Q: The target is the damage-inducible protein DinB from Flavobacteriaceae: MKIQDYLIPQLQQEVALTEKFLRRIPEDKLDWKPHKKSMTIRQLANHLAEIPSWITGTMKAGMMDVKGYKPNDHASVDEIIRELKKNAADAEESLEKPDDEFERMWKMTNDGEIIFEMPKFNVLQSMVMNQFPHHRAQLGVYFRLLDISVPATYGPSADENE

The starting design is a 75-residue minibinder: SADEREQQRLLDEYAERIAAAETPDEAKQLFIELQRKVREVARQSPERGDPGFQAFTESILIQGAAHFFDWFFTQ

Where do they meet?

A: Binder helices 2 and 3 face a largely hydrophobic site. It includes the target's strand residues M108, N110, E113, I115, F116 and M118, its helical residues H47, W54, M127 and H135, and a loop bearing V66 and Y69. All structures and outcomes here are a model's predictions, plausible but unverified by experiment.

Q: Is the binder predicted to be worse after D70E?

A: No, it is predicted to bind about the same. The longer acid on helix 3 trades a hydrogen bond to target H135 for one to H134, apparently an even exchange. The starting design remains the parent, the best design so far, on which each round builds.

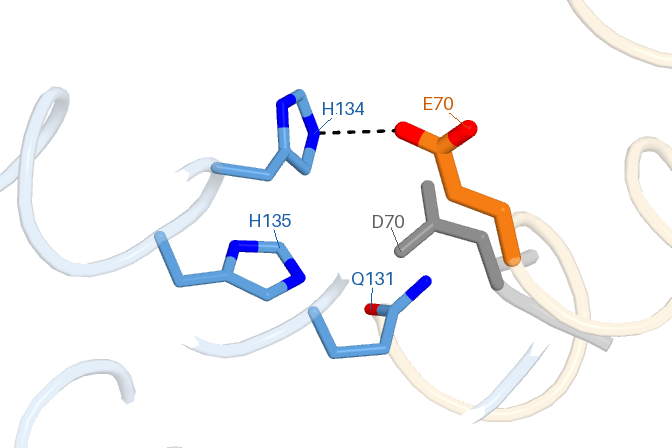
D70E is shown near target Q131, H134 and H135, with the old side chain gray, the new one orange and target residues blue. The close-ups each come from a single predicted structure, whose polar contacts are dashed; only those that persist from model to model count as bonds in the text.

Q: What is the expected effect of F68R with D70N?

A: Negative. In the parent, F68 rests against target I115 and D70 bonds to target H135. The variant has no reliable placement. Putting a charge against a hydrophobic strand may be the cost, but this round cannot separate the mutations.

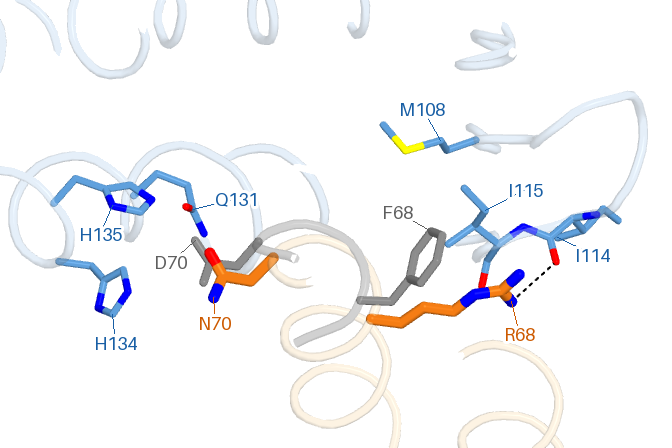
F68R and D70N are shown with target M108, I114, I115, Q131, H134 and H135.

Q: Briefly, how does F73T change binding?

A: It boosts predicted binding and joins the parent. Near the end of helix 3, threonine keeps the backbone hydrogen bond to target H47 and the contact with W54, while giving up target V66, Y69 and M108. Binder F69 now reaches target V128, suggesting that the bulky ring keeps the helix from settling.

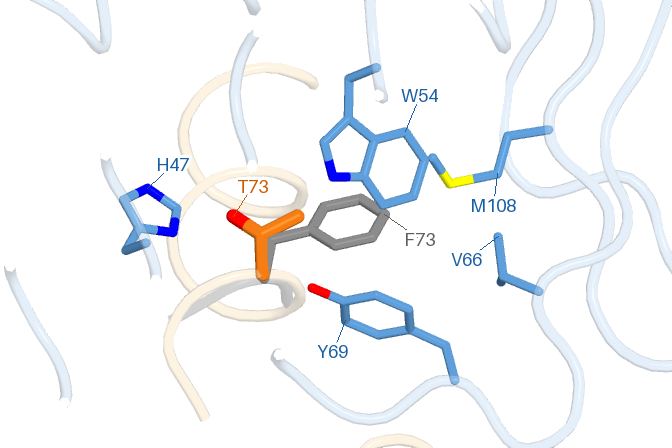
F73T is shown with target H47, W54, V66, Y69 and M108.

Q: Would F68K with F72H tighten or loosen the grip?

A: Loosen it greatly, the model predicts. The parent's rings cover target I115, V66 and Y69, and no convincing complex emerges without them. Charged and polar replacements probably suit that greasy surface poorly.

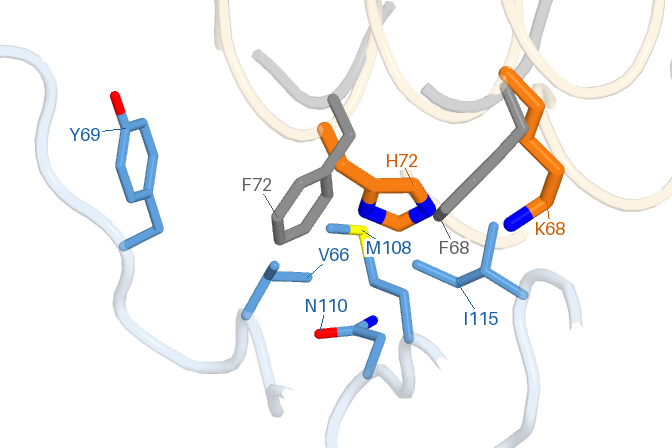
F68K and F72H are shown with target V66, Y69, M108, N110 and I115.

Q: Is the binder worse than its parent after F72L?

A: Yes, it is predicted to bind worse, so F72 stays. Leucine keeps the ring's contacts with target V66 and Y69 and adds M108. Binder K28 and T73 also pick up target N110 and Y69, respectively. These gains do not explain the decline.

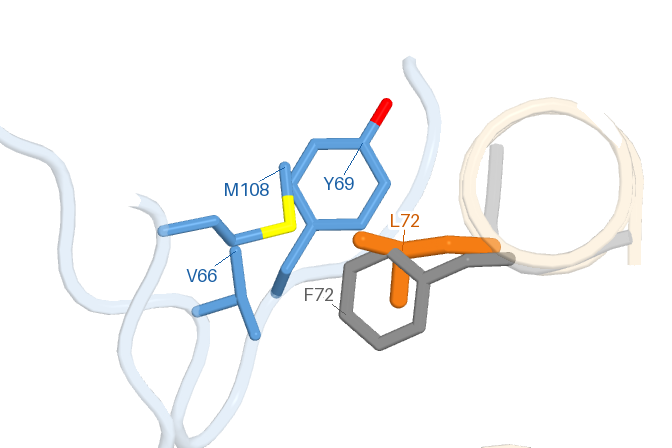
F72L is shown with target V66, Y69 and M108.

Q: What is the predicted effect of K28T?

A: Neutral, and the parent is unchanged. This helix 2 position loses its salt bridge to target E113 but still touches I115. Binder Q29 gains a hydrogen bond to E113 and binder I32 leans against it, which may compensate.

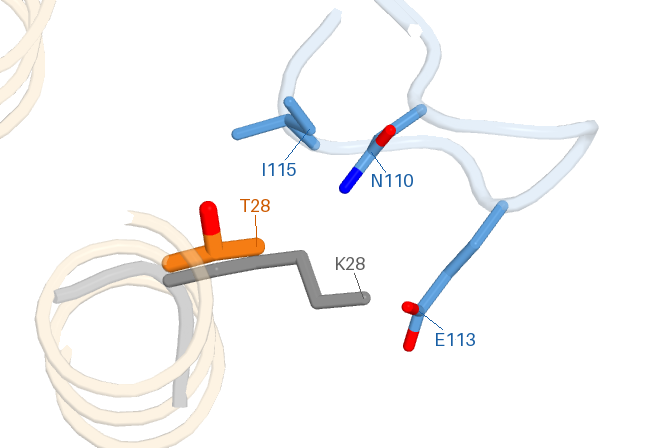
K28T is shown with target N110, E113 and I115.

Q: What does I62K do?

A: It sharply erodes predicted binding. On helix 3, the parent's I62 lies against target M118, whereas the lysine variant cannot be placed with confidence. That methionine likely needs a nonpolar partner.

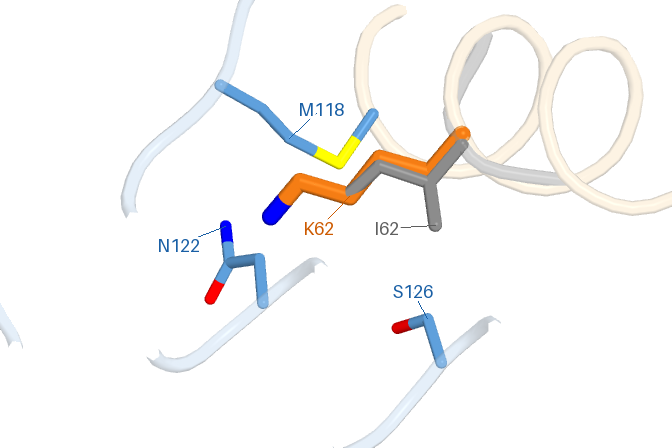
I62K is shown with target M118, N122 and S126.

Q: Would A65T with F72Y tighten or loosen the hold?

A: Loosen it, by prediction. Binder position 65 keeps target F116 but exchanges M127 for M118 and S126, and the new tyrosine keeps target V66 but loses Y69. Along the helix, I62 leaves target M118, F69 leaves target V128, and T73 loses its bond to target H47. Added bulk at either position may displace the helix.

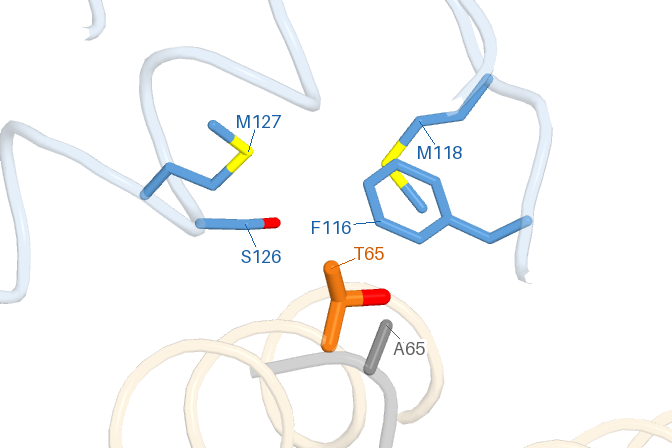
A65T is shown with target F116, M118, S126 and M127.

Q: Is the binder worse after F68L and F69K?

A: Yes, its predicted binding is far worse, with no dependable pose. The parent's F68 touches target I115, and its F69 nestles among target W54, M108, M127 and V128. Burying lysine there is a likely penalty, though shrinking F68 may contribute.

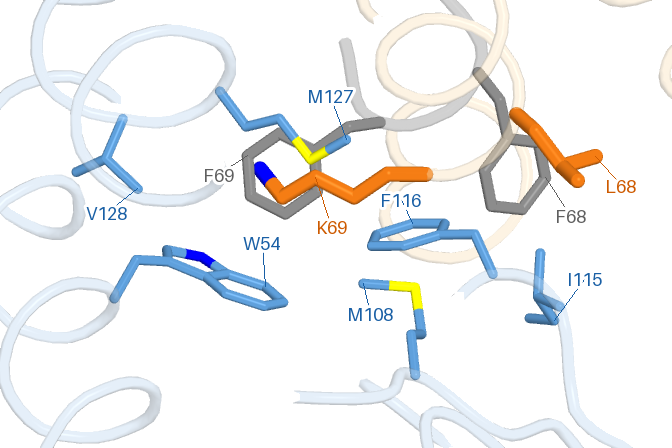
F68L and F69K are shown with target W54, M108, I115, F116, M127 and V128.

Q: What is the computed effect of K28S with F31L?

A: Positive, and strongly so. Both enter the parent. Serine drops the salt bridge to target E113 but retains I115, while leucine meets target I115 and F116 as the ring does. Binder D25 gains a salt bridge to target K67 and a hydrogen bond to N110, although it also nears the like charge of target D111. Smaller side chains may let helix 2 seat better, but neither mutation can be credited alone.

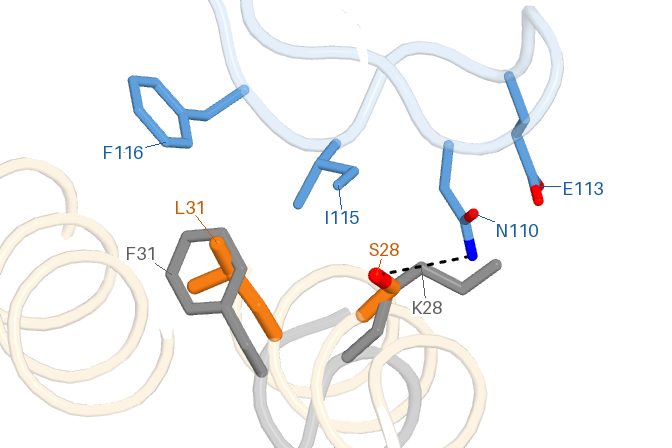
K28S and F31L are shown with target N110, E113, I115 and F116.

Q: How do P24L and D70N together change binding?

A: They boost it in the model, and both carry forward. On helix 2, proline only grazes target V66 and N110, while leucine sits against them. N70 gives up the bond to target H135 and just brushes Q131. Binder D25 loses both its salt bridge to target K67 and its unfavorable approach to D111, and binder F68 loses target V66. The leucine's fuller packing may drive the gain, though it is not tested alone.

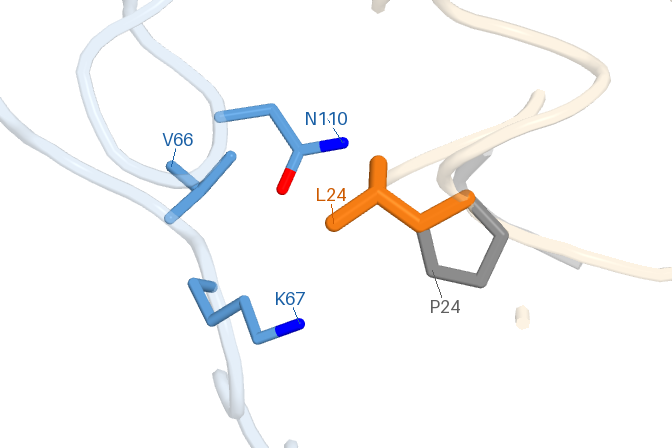
P24L is shown with target V66, K67 and N110.

Q: On this parent, would F72L tighten or loosen the grip?

A: Tighten it, the model predicts, so L72 is kept. Both side chains touch target V66, Y69 and M108, leaving the gain unexplained by contacts. The same mutation is unfavorable before the changes at binder positions 24, 28, 31 and 70, so its value appears to depend on its surroundings.

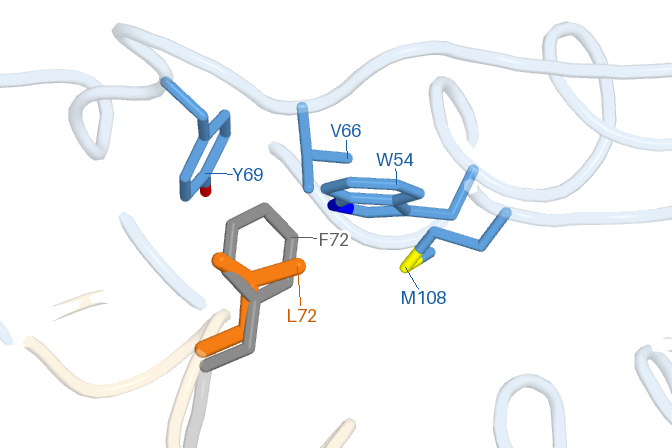
F72L is shown with target W54, V66, Y69 and M108.

Q: Is the binder worse after F68Y with L72F?

A: Yes, it is expected to bind worse. Tyrosine retains target M108, I115 and F116, and the restored F72 adds target W54 and M64. Binder D25 regains its salt bridge to target K67, while L24 loses target N110. The decline fits the previous round's preference for leucine, so the tyrosine's own effect is unclear.

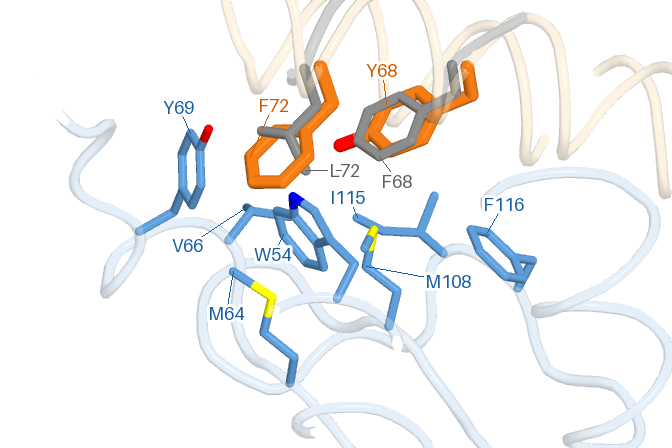
F68Y and L72F are shown with target W54, M64, V66, Y69, M108, I115 and F116.

Q: What is the modelled effect of L24F with I62L?

A: Negative. F24 adds target I115 to V66 and N110, L62 adds target N122 and S126 to M118, and binder T74 meets target H47. However, binder D25 loses its bond to target N110, and I32 parts from target E113. The new shapes may disturb the fit of helix 2.

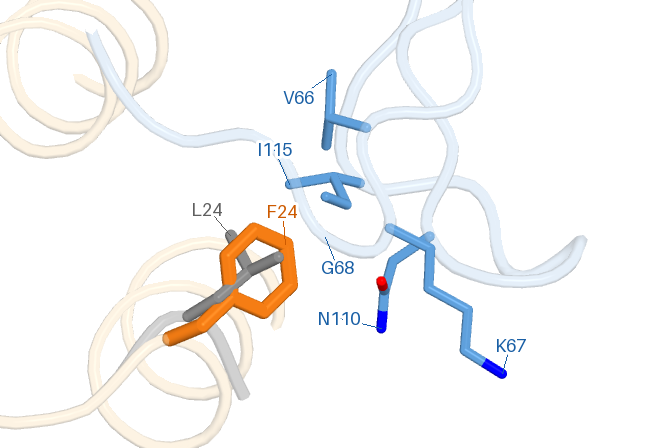
L24F is shown with target V66, K67, G68, N110 and I115.

Q: Briefly, what do A65E and F68E do to binding?

A: They erode it severely in the model, which finds no trustworthy arrangement. The parent's A65 fits against target F116 and M127, and its F68 against target M108, I115 and F116. Glutamates there would probably shed water without finding a compensating charge.

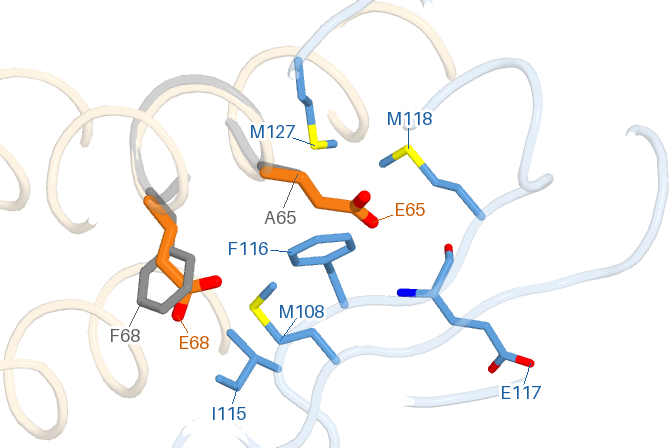
A65E and F68E are laid onto the parent's pose, with target M108, I115, F116, E117, M118 and M127.

Q: Would T73V tighten or loosen the grip?

A: Neither, by prediction, so T73 stays. Valine preserves the backbone bond to target H47 and the W54 contact, and also presses against H47. Binder F69 now touches target Q131, and N70 hydrogen-bonds to it. The small branched shape seems to matter more than threonine's hydroxyl.

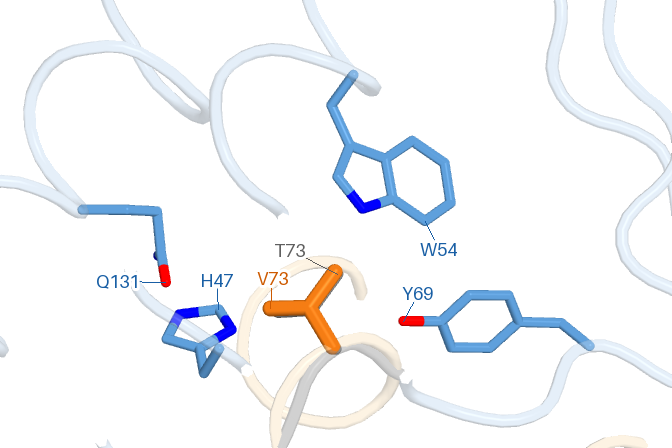
T73V is shown with target H47, W54, Y69 and Q131.

Q: Which design comes out best overall?

A: The one carrying P24L, K28S, F31L, D70N, F72L and F73T: SADEREQQRLLDEYAERIAAAETLDEASQLLIELQRKVREVARQSPERGDPGFQAFTESILIQGAAHFFNWLTTQ

It is predicted to bind far better than the start, with a confidently modelled interface.

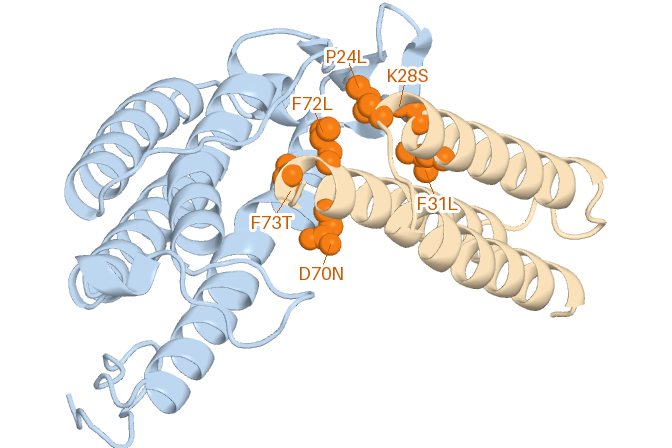
The final complex is shown with the target pale blue, the binder pale orange and side chains that differ from the start as orange spheres.

Q: What does this target want from a binder?

A: The predictions favor a nonpolar face on helix 3: I62 against target M118, a small A65 against target F116 and M127, F68 across target M108, I115 and F116, and F69 among target W54, M108, M127 and V128. Binder position 73 suits threonine or valine, with its backbone bonded to target H47. Leucine at 72 suits the target's V66 and Y69 loop, but only in the later background.

On helix 2, they favor L24 beside target V66 and N110, and S28 with L31 over target I115, though these mutations are judged only in pairs. Hydrogen bonds run from binder D25, Q29 and Q35 to target N110, E113 and the I115 backbone, respectively. The binder's original K28 salt bridge and D70 hydrogen bond appear dispensable.

Above all, the predictions argue against charge on the nonpolar face, since every variant with one at binder position 62, 65, 68 or 69 fares worse. They also discourage adding bulk merely to touch more of the target, because smaller side chains often appear to fit this site better.